# Minibinder variants against Csm2

Target, the bacterial CRISPR system Cms protein Csm2: MTNPRKPMTAGEQFAQRLVSGKTLELIITGNSSESIQALTQAAEQIGSELARNVTTSQIRNIFGTVRMIEQDVKGLSEDAPLPIQVQRSLQMLRPKLAYQYGRVQGHDDAPKKQAMGALNAILSDAIGLVGTRVQNFRNFMDFFEAILAYHRRFGGSNN

Starting binder: GLSPQTNAILAIQARAVIRKLSLQIGAVERRGPSADNRAELRRLKREYRRVRRIYDGYLDAMLA

Backbone model:
Amino acid sequence: MTNPRKPMTAGEQFAQRLVSGKTLELIITGNSSESIQALTQAAEQIGSELARNVTTSQIRNIFGTVRMIEQDVKGLSEDAPLPIQVQRSLQMLRPKLAYQYGRVQGHDDAPKKQAMGALNAILSDAIGLVGTRVQNFRNFMDFFEAILAYHRRFGGSNN
Amino acid sequence: GLSPQTNAILAIQARAVIRKLSLQIGAVERRGPSADNRAELRRLKREYRRVRRIYDGYLDAMLA
Repeated sequence: MTNPRKPMTAGEQFAQRLVSGKTLELIITGNSSESIQALTQAAEQIGSELARNVTTSQIRNIFGTVRMIEQDVKGLSEDAPLPIQVQRSLQMLRPKLAYQYGRVQGHDDAPKKQAMGALNAILSDAIGLVGTRVQNFRNFMDFFEAILAYHRRFGGSNN
Repeated sequence: GLSPQTNAILAIQARAVIRKLSLQIGAVERRGPSADNRAELRRLKREYRRVRRIYDGYLDAMLA
């Protein structure tokens, strides 16, 4: 739930320029060629734009937690409900993201703070879109993995 | 070993194959049950698991 009376941080503004809420909803909840194309294009743009200001270690730290969660959905149908323990574990990723953002020093518009803020906002909003469907969780994983791959491809600063 | 950038490129390529297989599996599932569709699903799911293992290898290598 957004707070419409507070101004957005520089990171949240950057997030919206990288991927709109409408596009993010298509990425997470869709199952079409259009949604796959949107996922790939957004992940490339996010990965390339974050390469200089978010380290490979920072992204890898967050992703390691998500990979552990993914094991619990292995073999389930796309249409299956997401197990409650997976839903809980995924929601617990939000405070981990907020912590990683919070420990970046500087004002909210400093380049590294802004970049981690954008990553926090995008992934937190994507988590909110997953809901209770295995399909949506797998789309989230695909999106995060694509961001990571494109970030690595464009030479994340701590390679 | 391969460079992190090379592993990332290979991971991106393998994910494209996985997504194509996922769409094909969904299409066959929507056609409904039949002996031909069950056989096709088994073949597609085997290929999905094979490519998924390859992809996971590239993913792990680029994360190392």

All structures here are computational predictions, and each outcome is calculated from the modelled interface rather than measured.

## Along the binder's two helices

The first mutant changes arginine 15 to proline in the starting binder, which serves as the template until a mutant outranks it. The swap is predicted to weaken binding greatly. Arg15 sits in helix 1 against target Asp142, whereas the proline mutant has no reliable bound structure. Proline cannot donate a backbone hydrogen bond, so it probably disrupts the helix.

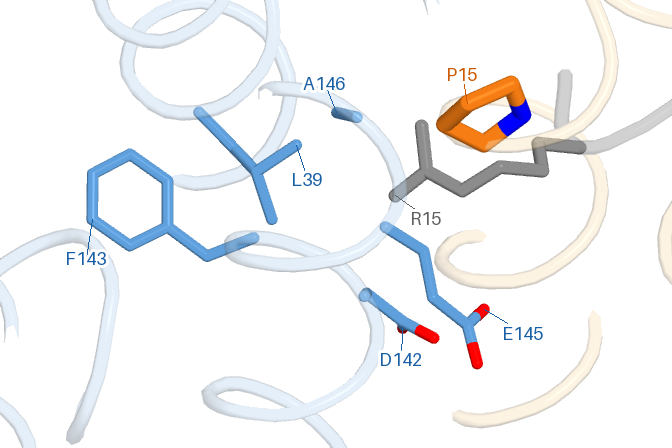
Arginine 15 to proline near target Asp142, Glu145 and Ala146, with the old side chain gray, the new one orange and target residues blue. The close-ups each come from a single predicted structure, whose polar contacts are dashed; the description keeps to bonds found in a majority of the models.

Swapping leucine 23 to glutamate is predicted to destabilize the complex. Leu23, further along helix 1, rests on target Ile36. The mutant's placement is uncertain, but a charged group is plausibly a poor partner for that nonpolar side chain.

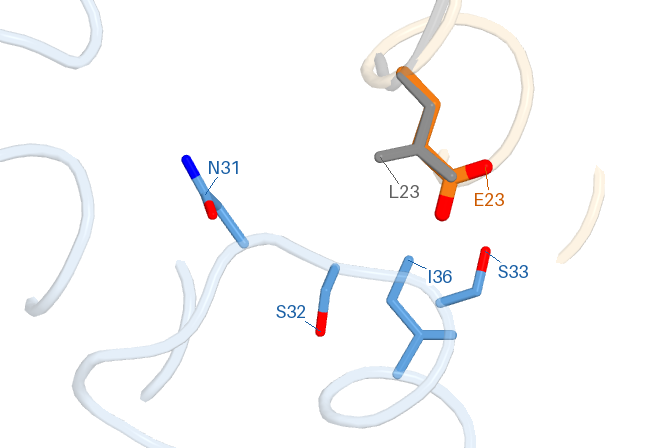
Leucine 23 to glutamate, overlaid on the template's pose, near target Ser32, Ser33 and Ile36.

With isoleucine 12 to valine and arginine 52 to lysine, the design is less likely to bind, by the model. Ile12 lies against target Ala149 and Tyr150, and Arg52 in helix 2 forms a salt bridge with target Glu70. Both swaps keep similar chemistry with less reach, but without a dependable mutant complex neither can be singled out.

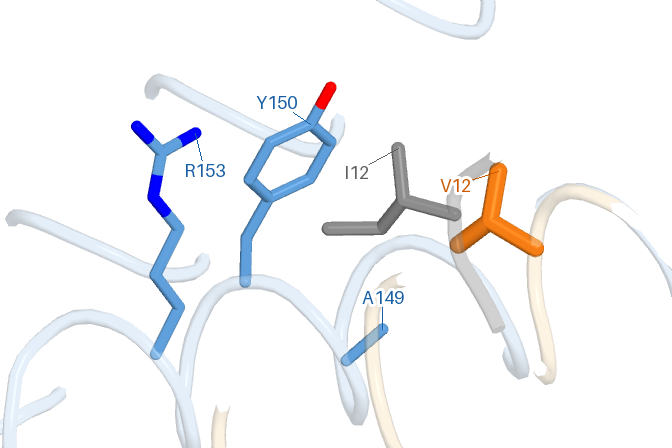
Isoleucine 12 to valine beside target Ala149, Tyr150 and Arg153.

## The binder's ends

Changing leucine 63 to tyrosine is predicted to weaken binding. At the end of helix 2, Leu63 nestles among target Arg60, Phe63 and Leu148 and makes a backbone hydrogen bond to that arginine. Tyrosine may be too bulky here, though the mutant cannot be positioned well enough to tell.

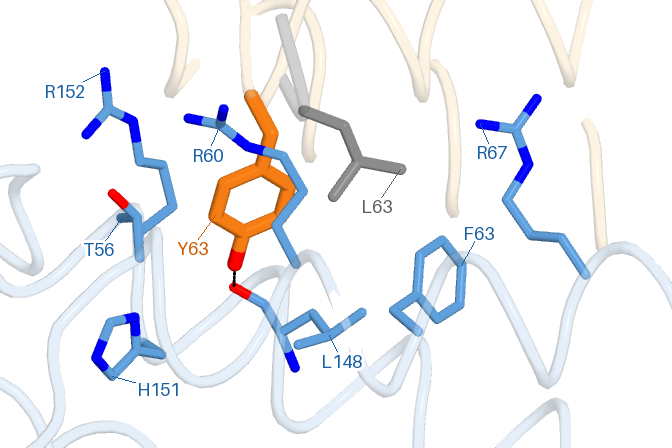
Leucine 63 to tyrosine among target Arg60, Phe63 and Leu148.

A mutant combining proline 4 to glutamate and alanine 64 to glutamate is predicted to destabilize the complex. Pro4 leans on target Arg152, while the terminal Ala64 only grazes target Arg60 and Arg152. Glutamates could in principle pair with these arginines, but no trustworthy arrangement emerges, and the loss is unexplained.

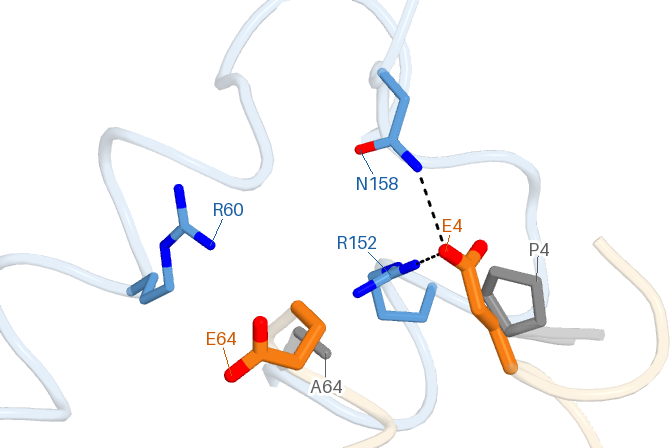
Proline 4 to glutamate and alanine 64 to glutamate near target Arg60 and Arg152.

## The target helix from Asp142 to Arg153

Arginine 15 to asparagine makes binding less likely, by the model. Asparagine may be too short to reproduce arginine's contact with target Asp142, and it favors helices less. The mutant's own contacts are uncertain.

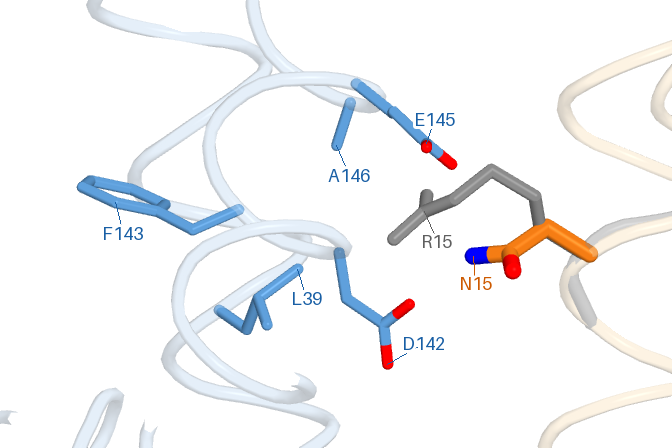
Arginine 15 to asparagine, overlaid on the template's pose, near target Asp142 and Ala146.

Together, arginine 15 to leucine and leucine 59 to methionine are predicted to strengthen binding greatly, and this mutant becomes the template. Leu15 keeps the contact with target Asp142 and adds target Ala146, a small nonpolar surface that plausibly suits leucine. In helix 2, Leu59 meets target Phe63, Arg67 and Glu145, of which Met59 retains only Glu145 in this structure.

Elsewhere, binder Arg19 reaches target Leu39, binder Leu23 reaches target Ser32, and binder Arg52 moves its salt bridge from target Glu70 to Asp142. The gain cannot be assigned to either swap alone.

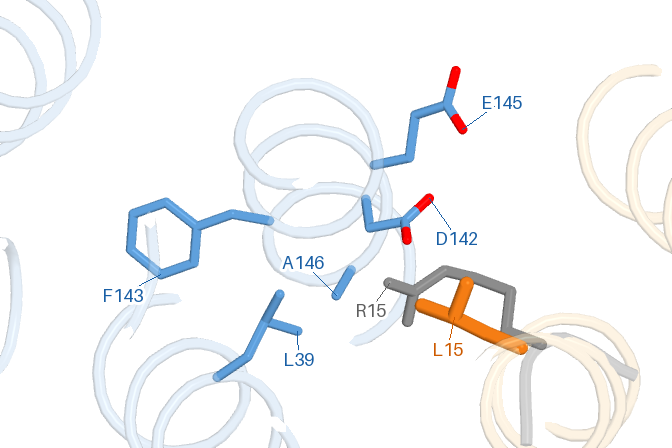
Arginine 15 to leucine beside target Asp142, Glu145 and Ala146.

Adding proline 4 to tyrosine and lysine 20 to tryptophan is predicted to weaken binding. Tyr4 rests on target Arg152 as proline does, and Trp20, like lysine, merely brushes target Ile36. The rings find no new partners, but the contacts do not explain the decline.

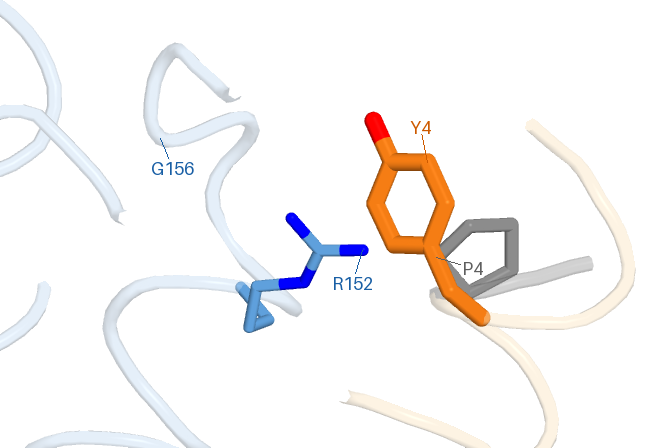
Proline 4 to tyrosine near target Arg152 and Gly156.

The single swap of tyrosine 55 to lysine is predicted to stabilize the complex and is carried forward. Both side chains extend from helix 2 to lie against target Glu145, but lysine replaces tyrosine's hydrogen bond with a salt bridge. A positive charge probably suits this acidic patch better. Binder Leu15 also gains target Glu145, while binder Arg19 leaves target Leu39 for a contact with target Asp142 and a hydrogen bond to target Asn139.

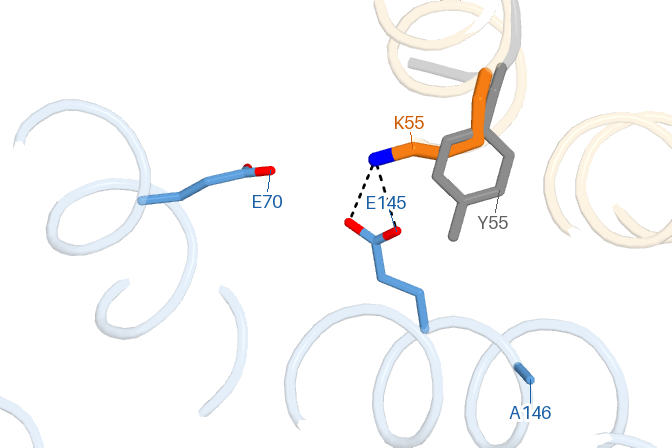
Tyrosine 55 to lysine near target Glu70, Glu145 and Ala146.

The mutant with isoleucine 9 to tyrosine and methionine 62 to tryptophan is far less likely to bind, by the model. Position 9 stays against target Arg153. Trp62 keeps target Leu148 and Arg152 and adds Thr56, but loses target Ala149 and the backbone hydrogen bond to Arg152. Binder Leu63 also loses its backbone hydrogen bond to target Arg60, and binder Ala8 and Leu15 shed contacts. The large indole may displace the end of helix 2, although Tyr9 could contribute too.

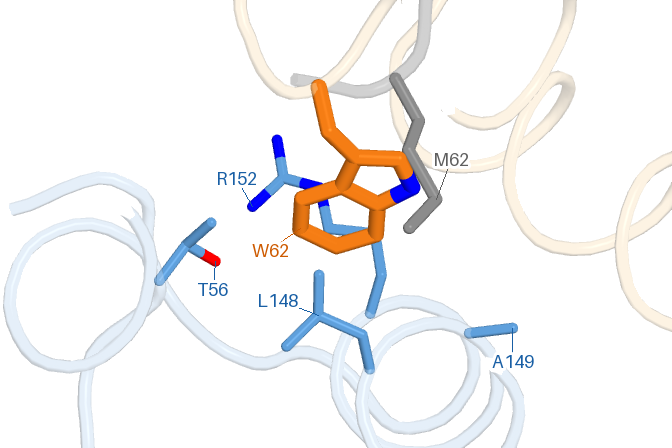
Methionine 62 to tryptophan near target Thr56, Leu148, Ala149 and Arg152, with the old binder overlaid on the new pose.

Changing leucine 15 to phenylalanine is predicted to weaken binding. The ring keeps target Asp142 and Glu145 but misses target Ala146. Binder Arg19 loses its hydrogen bond and binder Lys55 its close fit against target Glu145, although binder Ile12 and Leu23 gain contacts. Phenylalanine may be too large to settle where leucine does.

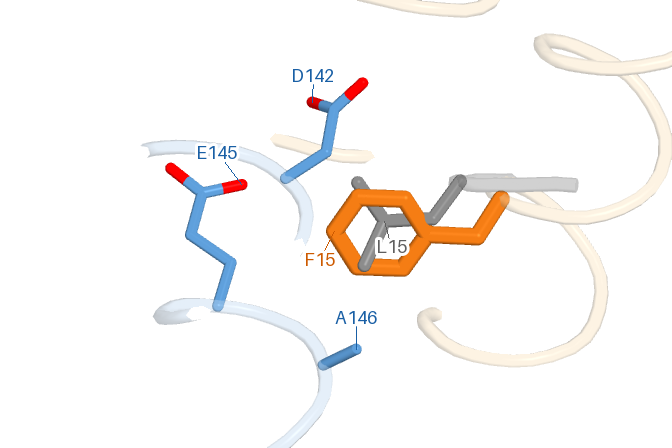
Leucine 15 to phenylalanine beside target Asp142, Glu145 and Ala146.

Pairing leucine 15 to phenylalanine with methionine 59 to phenylalanine is predicted to destabilize the complex severely. Phe15 again misses target Ala146. In the current template Met59 touches target Phe63, Glu145 and Leu148, and Phe59 keeps these while adding target Arg67. However, binder Arg19 and Lys55 fit less closely against the acidic patch. The drop exceeds that for Phe15 alone, suggesting that a second rigid ring crowds the interface.

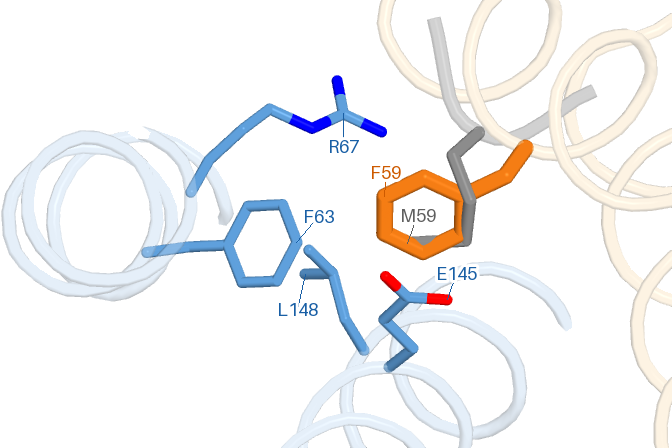
Methionine 59 to phenylalanine among target Phe63, Arg67, Glu145 and Leu148.

## The binding face of helix 1

With arginine 19 to phenylalanine and glutamate 29 to lysine, the design is more likely to bind, by the model, and both swaps enter the template. Phe19 gives up arginine's hydrogen bond to target Asn139 and salt bridge with target Asp142, but still lies against target Ile36 and Asp142 and adds Leu39. Covering the nonpolar residues plausibly outweighs the lost polar bonds. Position 29 has no consistent target contact before or after, though its charge reversal may also matter.

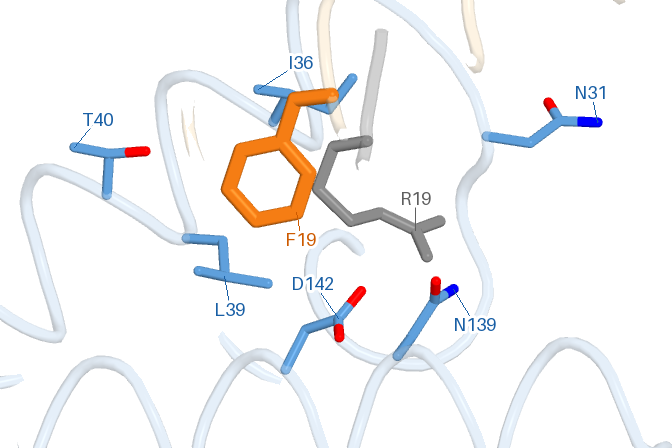
Arginine 19 to phenylalanine near target Ile36, Leu39, Asn139 and Asp142.

Weaker binding is predicted for alanine 8 to glycine combined with tyrosine 48 to lysine. Ala8 tucks against target Ala149, Arg152 and Arg153, whereas Gly8 hardly reaches Ala149. Position 48 only skims target Glu78 with either residue. Losing alanine's snug, helix-favoring methyl group is the likelier cause, though the swaps are not tested separately.

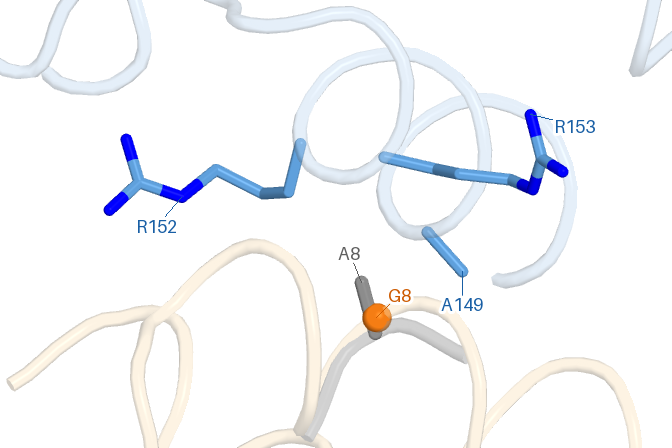
Alanine 8 to glycine beside target Ala149, Arg152 and Arg153.

Isoleucine 12 to methionine leaves predicted binding about the same. Met12 keeps target Ala149 and Tyr150 and trades target Arg153 for Ala146. Binder Tyr48 gains a hydrogen bond to target Glu78, while binder Ala8 and Leu15 lose contacts, so the changes appear to cancel. The template keeps isoleucine.

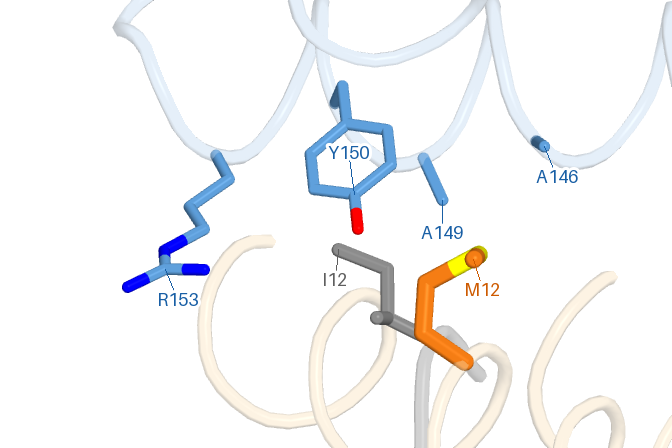
Isoleucine 12 to methionine among target Ala146, Ala149, Tyr150 and Arg153.

## Charged contacts at target Arg67, Asp142 and Glu145

Swapping arginine 52 to leucine and aspartate 60 to glutamate has little effect on the predicted stability of the complex, and the template stands. Arg52 forms a salt bridge with target Asp142 and Asp60 with target Arg67, while neither replacement holds a lasting contact. These bridges may contribute little, perhaps because water competes for the charges.

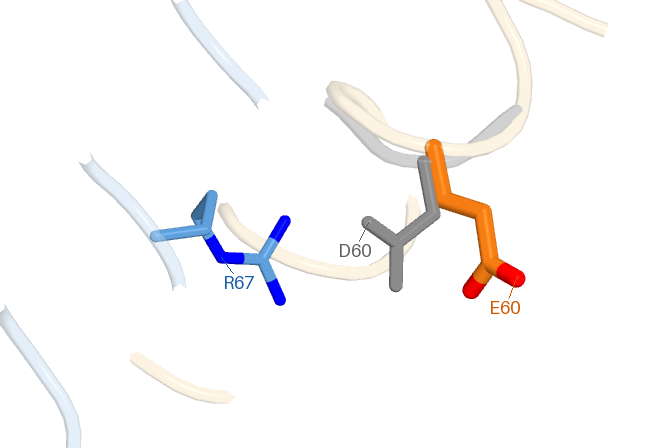
Aspartate 60 to glutamate near target Arg67.

A mutant carrying leucine 15 to lysine and arginine 52 to asparagine is about as likely to bind as the template, by the model, and is not kept. Leu15 here touches only target Ala146. Lys15 preserves that contact and adds salt bridges with target Asp142 and Glu145, while Asn52 loses the bridge to Asp142. Lysine's hydrocarbon stem may stand in for leucine as its charge offsets the missing arginine.

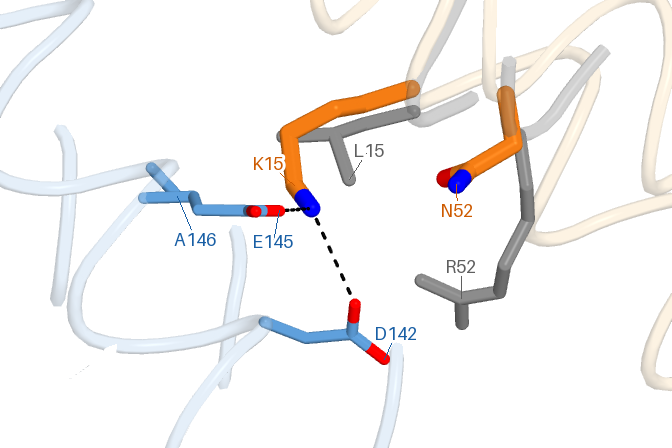
Leucine 15 to lysine and arginine 52 to asparagine near target Asp142, Glu145 and Ala146.

## Helix 1 beside target Ala149 and Ile36

Alanine 11 to tryptophan with leucine 23 to asparagine is predicted to weaken binding. Ala11 scarcely meets target Ala149, whereas Trp11 covers target Glu145, Ala146 and Ala149 and hydrogen bonds to the glutamate. Asn23, however, largely loses leucine's contacts with target Ser32, Ser33 and Ile36. Binder Leu15, Phe19 and Lys55 also lose packing, although Lys55 gains a salt bridge with target Asp142. Crowding by tryptophan, loss of leucine or both could be responsible.

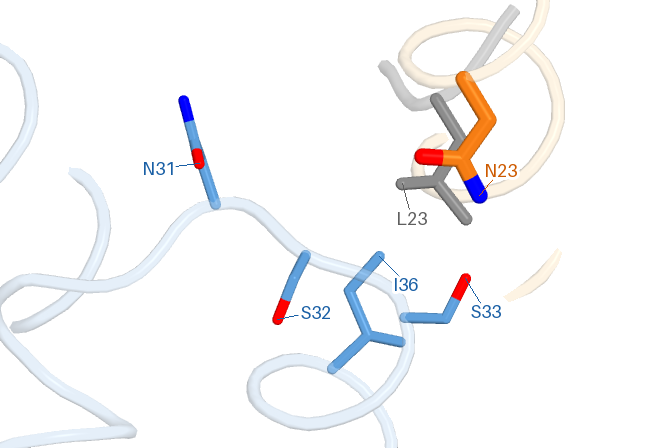
Leucine 23 to asparagine near target Ser32, Ser33 and Ile36.

## The whole interface

The best design overall is the template carrying arginine 15 to leucine, arginine 19 to phenylalanine, glutamate 29 to lysine, tyrosine 55 to lysine and leucine 59 to methionine. It is predicted to bind far more strongly than the starting binder, and its interface is modelled with confidence.

Final binder: GLSPQTNAILAIQALAVIFKLSLQIGAVKRRGPSADNRAELRRLKREYRRVRRIKDGYMDAMLA

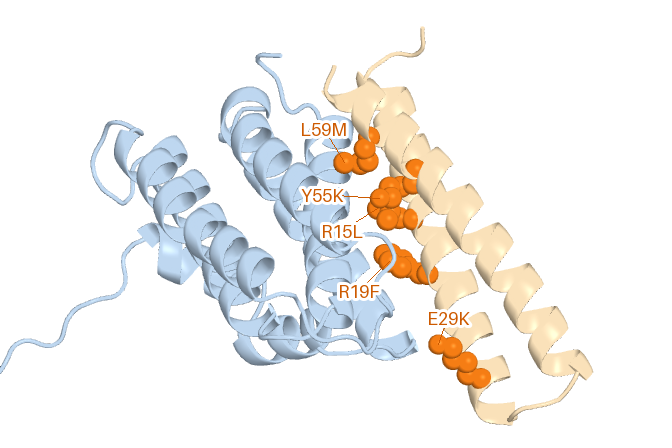
The final complex, with the target pale blue, the binder pale orange and side chains that differ from the start as orange spheres.

Against Csm2, the predictions favor a nonpolar stripe along binder helix 1. It places a small Ala8 and an isoleucine or methionine at position 12 against target Ala149, Leu15 against target Ala146, and Phe19 and Leu23 around target Ile36. Lysine is also tolerated at position 15, at least alongside Asn52.

On helix 2, they favor a positive Lys55 opposite target Glu145, with flexible, nonpolar Met59, Met62 and Leu63 covering target Phe63 and Leu148. Backbone hydrogen bonds tie this end to target Arg60 and Arg152, while the salt bridges from binder positions 52 and 60 appear dispensable.

The predictions disfavor proline, asparagine or phenylalanine at binder position 15, glutamate at 23 and tyrosine at 63. Paired swaps also argue, less firmly, against glycine at 8, asparagine at 23 and bulky rings at 59 or 62.